The target is a DUF2116 family Zn-ribbon domain-containing protein from Prolixibacteraceae, and the sequence used may represent one domain of it. Its binding site comprised a strand, the loop leading into it and the neighbouring helices.

Target sequence: MEARKCMECGEPLRGRADQKFCNDLCRNAYNNNKLGKSSNYMRKINRLLKKNHAILRELNPQDKTTAFRSTLEKHGFEFDYHTHLYTTRSGRIYYFVYDQGYSELDNNKFVLVKKEDIL

Starting sequence of the 70-residue minibinder: SVDELIEPLRFIFKANLSKKDFEEALRELRRAGRDYERLRRVAEKYLPKMSPAARANVEEGLEEIRRALQ

Folding the sequences together gives this model.
Amino acid sequence: MEARKCMECGEPLRGRADQKFCNDLCRNAYNNNKLGKSSNYMRKINRLLKKNHAILRELNPQDKTTAFRSTLEKHGFEFDYHTHLYTTRSGRIYYFVYDQGYSELDNNKFVLVKKEDIL
Amino acid sequence: SVDELIEPLRFIFKANLSKKDFEEALRELRRAGRDYERLRRVAEKYLPKMSPAARANVEEGLEEIRRALQ
């Protein structure tokens, strides 16, 4: 069993059993870093979602199209970053980035759709 | 068939051209038949009316057609 350590600086703690930080400076730094890291991560995800949305919209300006996987990859599309899924009655899964959707077809192609054309 | 061959381009053109241009482009593609160079010339006529991403998508479609005709 290791000695209790400050959650911010890692130095051994010598006070009460419920003490988590050496002092107020360490506690404040830890809390500020935690909030800042979470906010930065959210901003990163939001940028990826906005990028994916822009790519889908540029490739499908009207209602429906086919897009090649290589075209999506070349433009930096991030296939793991979407906002939600829609499953049709037949079991086909569409991945949506806000109002723009994509679903894999055979031959390394995707069908691109808009929310109003599916829902 | 010619329609099956050009299907990679049909959806891209439909989404990226006006209705009038799409109908004309489709007619020209069908008339070009199974001739890759004629098909490419038709597609190239319409590329200036498309976004850069859509043009890249057309090039991939033309490559698929080229392979199918080999």

All structures and binding effects described here were computed rather than measured.

In the starting design, the initial running best, binder helix 1 lay against the target's Pro61, Gln62, Thr65 and Phe68. Binder helix 4 met the same strand, along with the target's helical residues Glu58, Leu59, Ser70, Thr71 and His75. Every mutation below was made in the binder.

## Variant 1

Glu60 to Asp likely disfavored complex formation. In helix 4, the glutamate had rested on target Phe68 and hydrogen-bonded to target Ser70. Aspartate keeps the charge with less reach, but the variant could not be placed reliably on the target, leaving the cause uncertain.

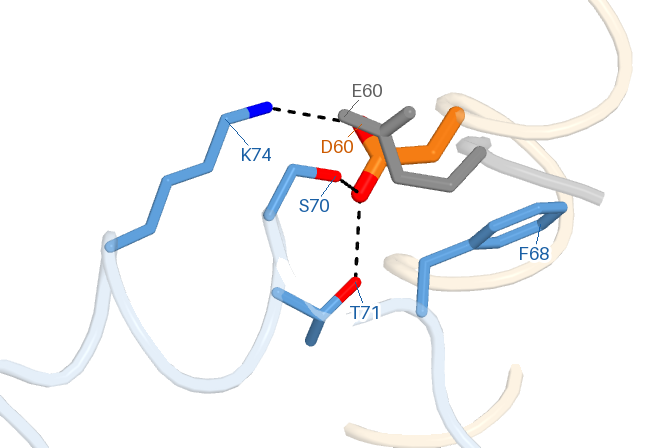
Glu60 to Asp, with the old side chain in gray, the new one in orange, and target Phe68, Ser70, Thr71 and Lys74 in blue. The close-ups each come from a single predicted structure, whose polar contacts are dashed; the description keeps to bonds found in a majority of the models.

## Variant 2

With Pro8 to Tyr, Asn16 to Asp and Asn57 to Leu combined, predicted affinity went down. In helix 1, Pro8 had contacted target Phe68, and Asn16 target Pro61. In helix 4, Asn57 had hydrogen-bonded to target Thr71 and the backbone of target Thr66 and Phe68, which a leucine side chain cannot do. No dependable complex emerged, and no single mutation could be blamed.

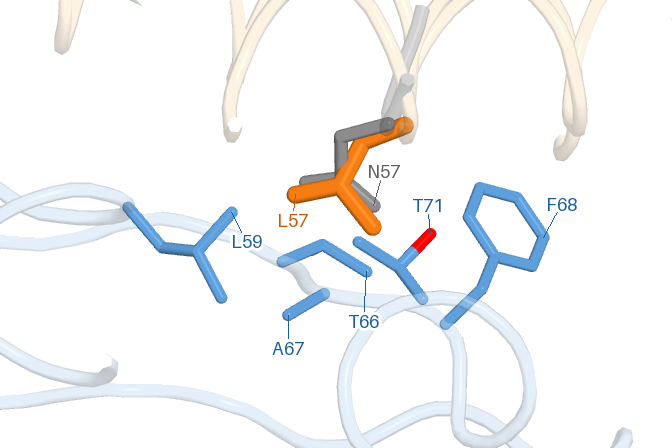
Asn57 to Leu, overlaid on the earlier pose, with target Leu59, Thr66, Ala67, Phe68 and Thr71.

## Variant 3

Compared with the running best, Asn16 to Phe produced looser predicted binding. The small amide beside target Pro61 became a bulky, nonpolar ring. The binding geometry was unresolved, but such a ring may be a poor partner for the loop's polar backbone.

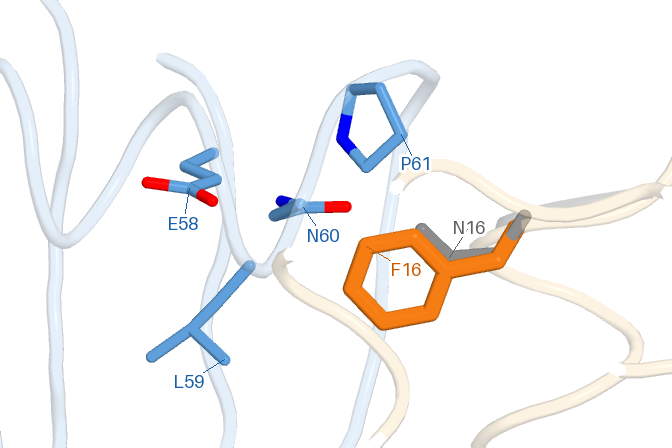
Asn16 to Phe, overlaid on the earlier pose, with target Glu58, Leu59, Asn60 and Pro61.

## Variant 4

Predicted affinity for Gly61 to Ser was compromised. This helix 4 glycine had only grazed target Phe68. Serine may have put a hydroxyl against a nonpolar surface, although the model was too uncertain to show it.

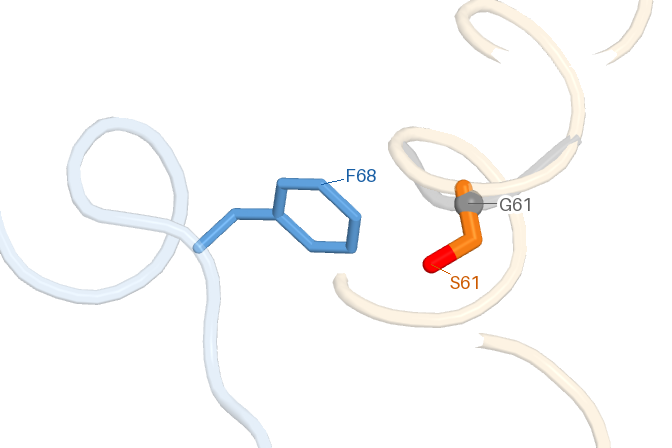
Gly61 to Ser, overlaid on the earlier pose, with target Phe68.

## Variant 5

The Glu60 to Ile mutant was expected to bind less avidly than the running best. Its placement was unclear, but isoleucine cannot keep the side-chain hydrogen bond to target Ser70, and its β-branching is less suited to a helix.

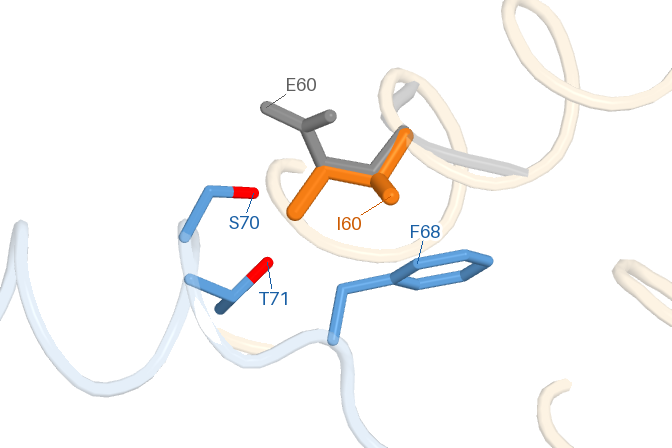
Glu60 to Ile, overlaid on the earlier pose, with target Phe68, Ser70 and Thr71.

## Variant 6

Glu60 to Met likely hindered complex formation, and no convincing arrangement was found. Methionine offers length for packing against target Phe68 but no carboxylate for target Ser70. Since aspartate had also fared worse, both reach and polarity may have mattered in this background.

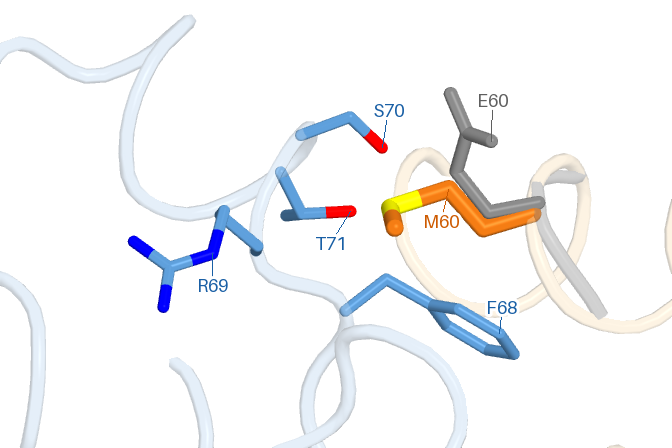
Glu60 to Met, overlaid on the earlier pose, with target Phe68, Arg69, Ser70 and Thr71.

## Variant 7

Under Pro52 to Ser, Ala53 to Ser and Ala54 to Val, computed affinity fell. At the start of helix 4, Ala53 had nestled among target Glu58, Leu59 and His75, while its two neighbours only brushed the target. A hydroxyl may have suited that patch poorly, but the mutations were not separated and the new contacts were undetermined.

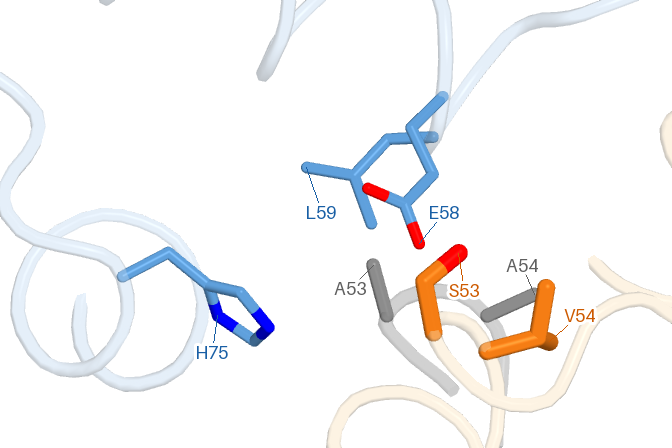
Ala53 to Ser and Ala54 to Val, overlaid on the earlier pose, with target Glu58, Leu59 and His75.

## Variant 8

Ser51 to Lys gave weaker modelled binding than the running best, which remained the starting design. The serine, in the loop before helix 4, had lain against target Glu58. Lysine might have paired with that acid, yet no well-defined complex resulted, and the contacts did not explain why.

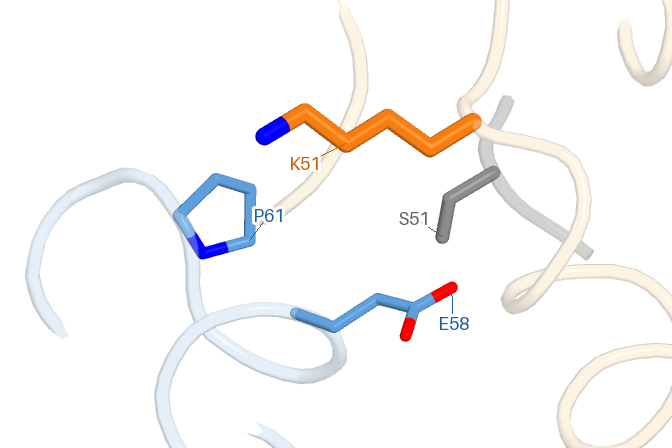
Ser51 to Lys, overlaid on the earlier pose, with target Glu58 and Pro61.

## Variant 9

For Ala53 to Ile, predicted affinity was greatly improved, and the variant became the running best. Isoleucine lost alanine's backbone hydrogen bond to target Glu58, but kept the packing against target Glu58, Leu59 and His75 and also reached target Ile55. The larger aliphatic group probably filled this partly hydrophobic patch more completely.

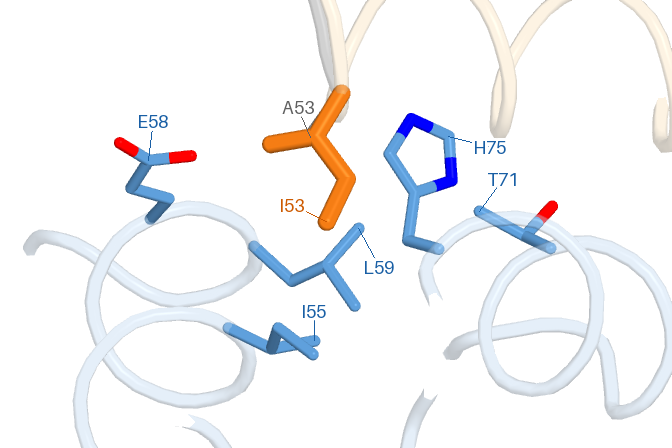
Ala53 to Ile, with target Ile55, Glu58, Leu59, Thr71 and His75.

## Variant 10

The Asn16 to Glu mutant was predicted to bind far less avidly than the running best. Asparagine had touched target Pro61, whereas the glutamate's contacts could not be established. A negative charge near target Glu58 and the loop's carbonyls may have been repelled.

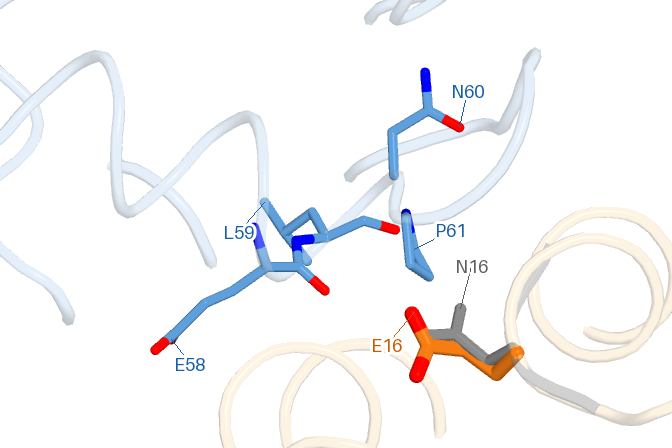
Asn16 to Glu, overlaid on the earlier pose, with target Glu58, Leu59, Asn60 and Pro61.

## Variant 11

Glu60 to Asp, now alongside binder Ile53, likely left complex formation about the same and was not retained. Both acids contacted target Phe68, hydrogen-bonded to target Ser70 and formed a salt bridge with target Lys74. Aspartate added hydrogen bonding to target Thr71, while binder Ala15 met target Thr65 and binder Pro8 left target Phe68. The contrast with variant 1 suggested that a better-anchored interface could tolerate the shorter acid.

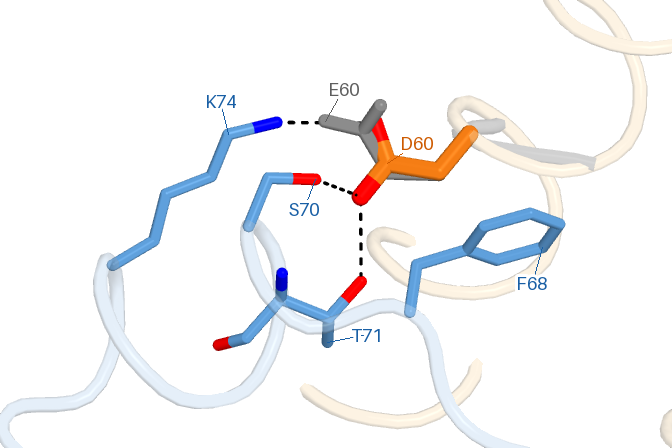
Glu60 to Asp, with target Phe68, Ser70, Thr71 and Lys74.

## Variant 12

Under Asn57 to Leu alone, predicted affinity dropped sharply, and no credible complex remained. Asparagine had fitted against target Leu59, Ala67 and Thr71 while hydrogen-bonding to that threonine and the strand's backbone. Leucine is similar in size, so the missing amide was the probable cause.

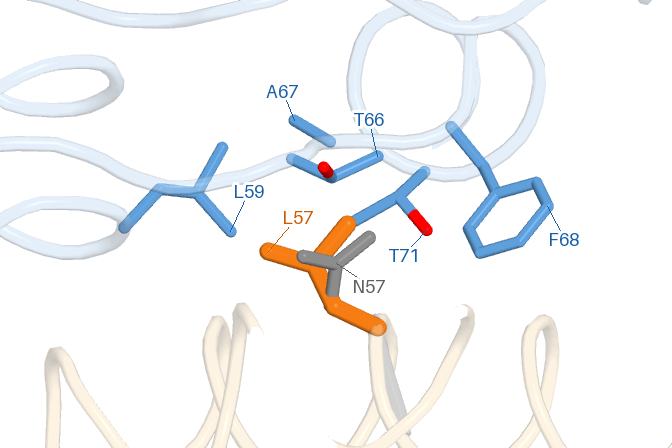
Asn57 to Leu, overlaid on the earlier pose, with target Leu59, Thr66, Ala67, Phe68 and Thr71.

## Variant 13

Relative to the running best, Asn57 to Ser produced looser computed binding. Serine only skimmed target Leu59, Phe68 and Thr71 and made none of the former hydrogen bonds. Binder Phe11 gained packing, but binder Pro8, Asn16 and Glu64 lost some. Polarity without asparagine's reach and geometry appeared insufficient.

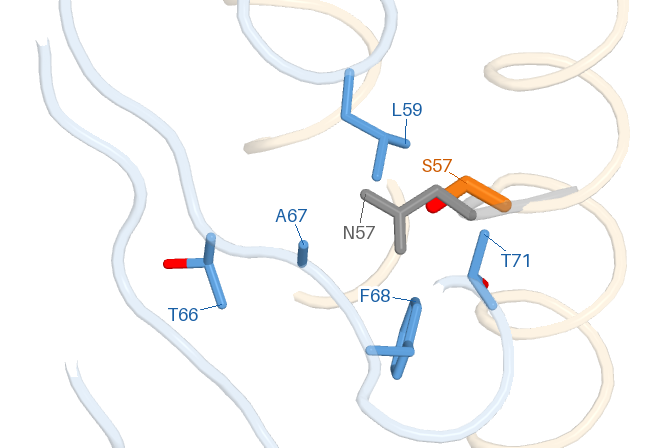
Asn57 to Ser, with target Leu59, Thr66, Ala67, Phe68 and Thr71.

## Variant 14

Modelled affinity for Lys14 to Arg was improved, and the mutation was carried forward. The helix 1 lysine had scarcely reached target Gln62. Arginine formed a backbone hydrogen bond to that residue and a salt bridge with target Asp63. With the charge unchanged, the gain plausibly came from the guanidinium group's reach and its fit to a carboxylate.

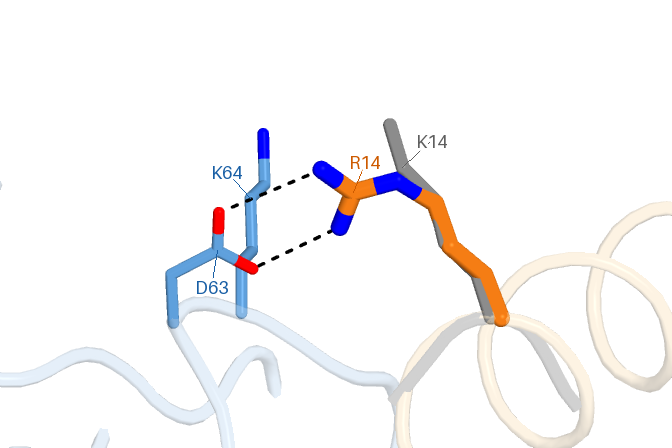
Lys14 to Arg, with target Asp63 and Lys64.

## Variant 15

The Asn16 to His mutant was expected to bind more avidly than the running best, and replaced it. Histidine kept the contact with target Pro61, and added packing against target Leu59 and a hydrogen bond to its backbone. Imidazole combines a flat surface with a hydrogen-bond donor, which may explain why it fared differently from phenylalanine and glutamate.

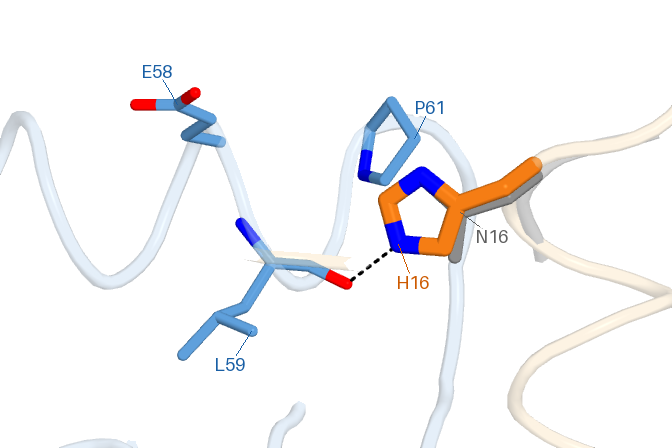
Asn16 to His, with target Glu58, Leu59 and Pro61.

## Variant 16

Together, Pro8 to Ala, Arg10 to Ile and Gly61 to Ala likely favored complex formation, and all were kept. Position 8 shifted from target Phe68 to target Thr66, while binder Ala61, Leu5 and Ile12 closed around the Phe68 ring. Position 10, in helix 1, made no persistent contact before or after. Binder Glu60 and Glu64 lost their salt bridges to target Lys74 and Lys109, respectively. Better nonpolar enclosure and alanine's preference for helices may both have helped, but no mutation could be credited individually.

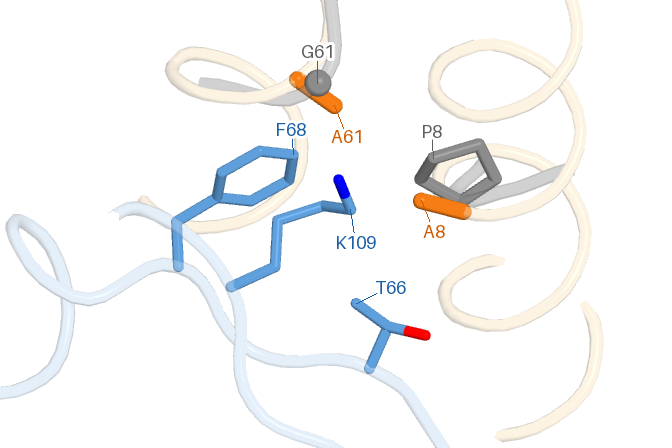
Pro8 to Ala and Gly61 to Ala, with target Thr66, Phe68 and Lys109.

## Variant 17

With Ala8 to His, expected affinity declined steeply. Alanine had sat against target Thr66, whereas the histidine variant could not be positioned with confidence. A rigid, polar ring may have fitted poorly among target Thr66, Phe68 and Lys109.

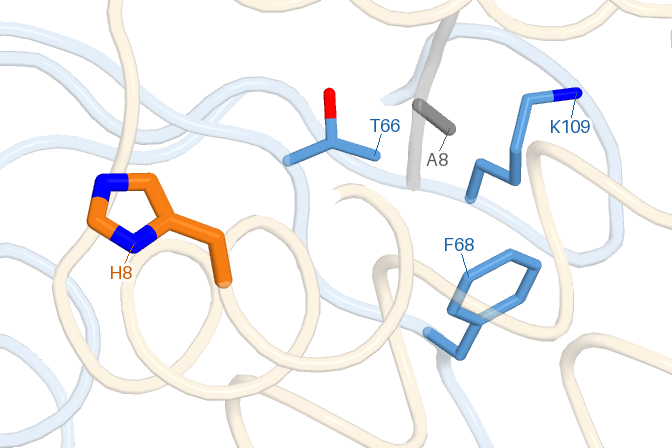
Ala8 to His, overlaid on the earlier pose, with target Thr66, Phe68 and Lys109.

## Variant 18

Ala15 to Trp produced much looser predicted binding than the running best. This helix 1 alanine had made a backbone hydrogen bond to target Gln62. Tryptophan instead lay on target Pro61 and Gln62 and bonded to the backbone of target Lys64. Meanwhile, binder Phe11 lost its backbone bond to target Thr65, binder Ile12 its packing on target Phe68, and binder Arg14 its salt bridge with target Asp63. The indole apparently gained its contacts by displacing those of its neighbours.

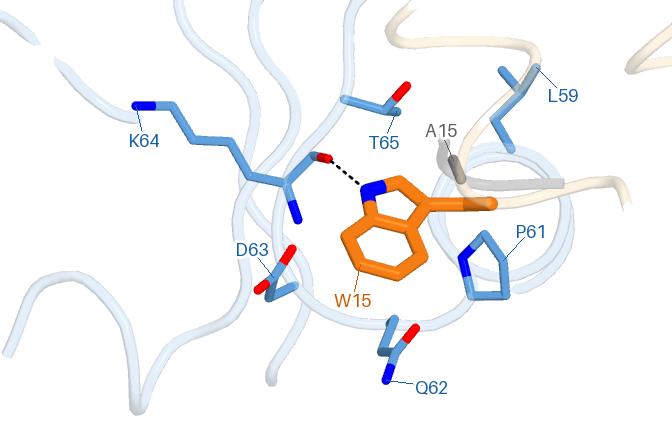
Ala15 to Trp, with target Leu59, Pro61, Gln62, Asp63, Lys64 and Thr65.

## Variant 19

For Leu5 to Met, Ala8 to Leu and Glu64 to Lys together, predicted affinity was essentially unaltered, and the running best stood. Positions 5 and 64, in helices 1 and 4, stayed against target Phe68, while Leu8 extended from target Thr66 to target Phe68 and Lys109. Binder Phe11, Leu17 and Ile53 picked up contacts, but Phe11 lost its backbone bond to target Thr65 and binder Ile12 left target Phe68. These gains and losses may have cancelled.

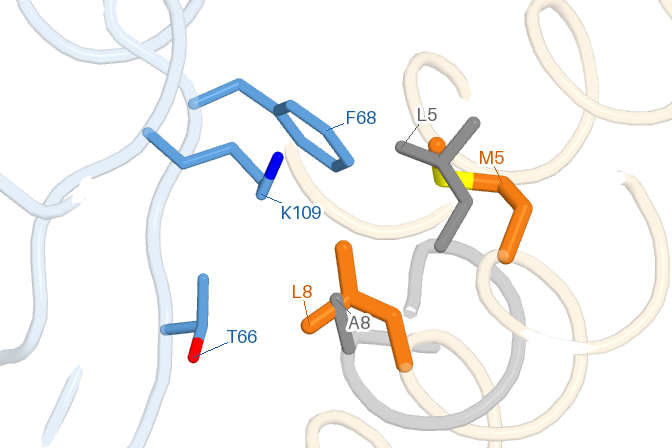
Ala8 to Leu and Leu5 to Met, with target Thr66, Phe68 and Lys109.

## The resulting interface

The best design overall was variant 16, predicted to bind far better than the starting design. It carried Pro8 to Ala, Arg10 to Ile, Lys14 to Arg, Asn16 to His, Ala53 to Ile and Gly61 to Ala, and its interface was modelled with confidence.

Final sequence: SVDELIEALIFIFRAHLSKKDFEEALRELRRAGRDYERLRRVAEKYLPKMSPIARANVEEALEEIRRALQ

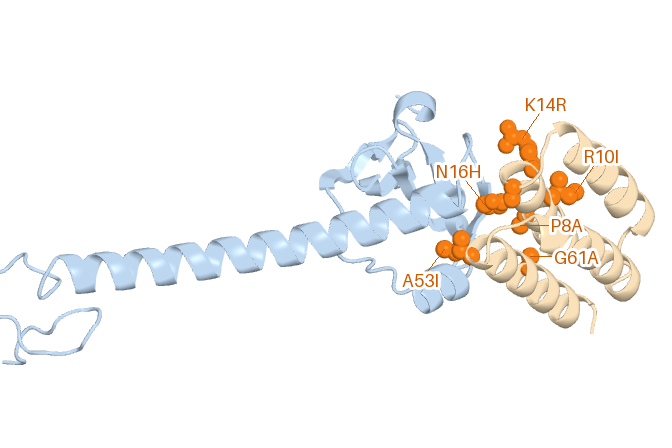
The final complex, with the target in pale blue, the binder in pale orange and the side chains that differ from the start as orange spheres.

On binder helix 4, the predictions favored a large aliphatic residue, isoleucine, at position 53 against target Glu58, Leu59 and His75, and asparagine at position 57 to hydrogen-bond with the target strand. Position 60 was best served by an acid near target Ser70, with aspartate matching glutamate only once Ile53 was present. On helix 1, they favored arginine at position 14 to pair with target Asp63, and histidine at position 16 to pack against and bond to target Leu59. Binder Phe11 and Ala15 supplied backbone hydrogen bonds. Target Phe68 was surrounded by binder Leu5, Ile12, Glu60, Ala61 and Glu64, with binder Ala8 resting nearby on target Thr66.

The predictions argued against leucine or serine at binder position 57, phenylalanine or glutamate at 16, histidine at 8 and tryptophan at 15. In the starting background, they also disfavored nonpolar residues at 60, serine at 61 and lysine at 51. Added bulk appeared most useful where it filled available space while preserving the hydrogen bonds to the target's strand and loop.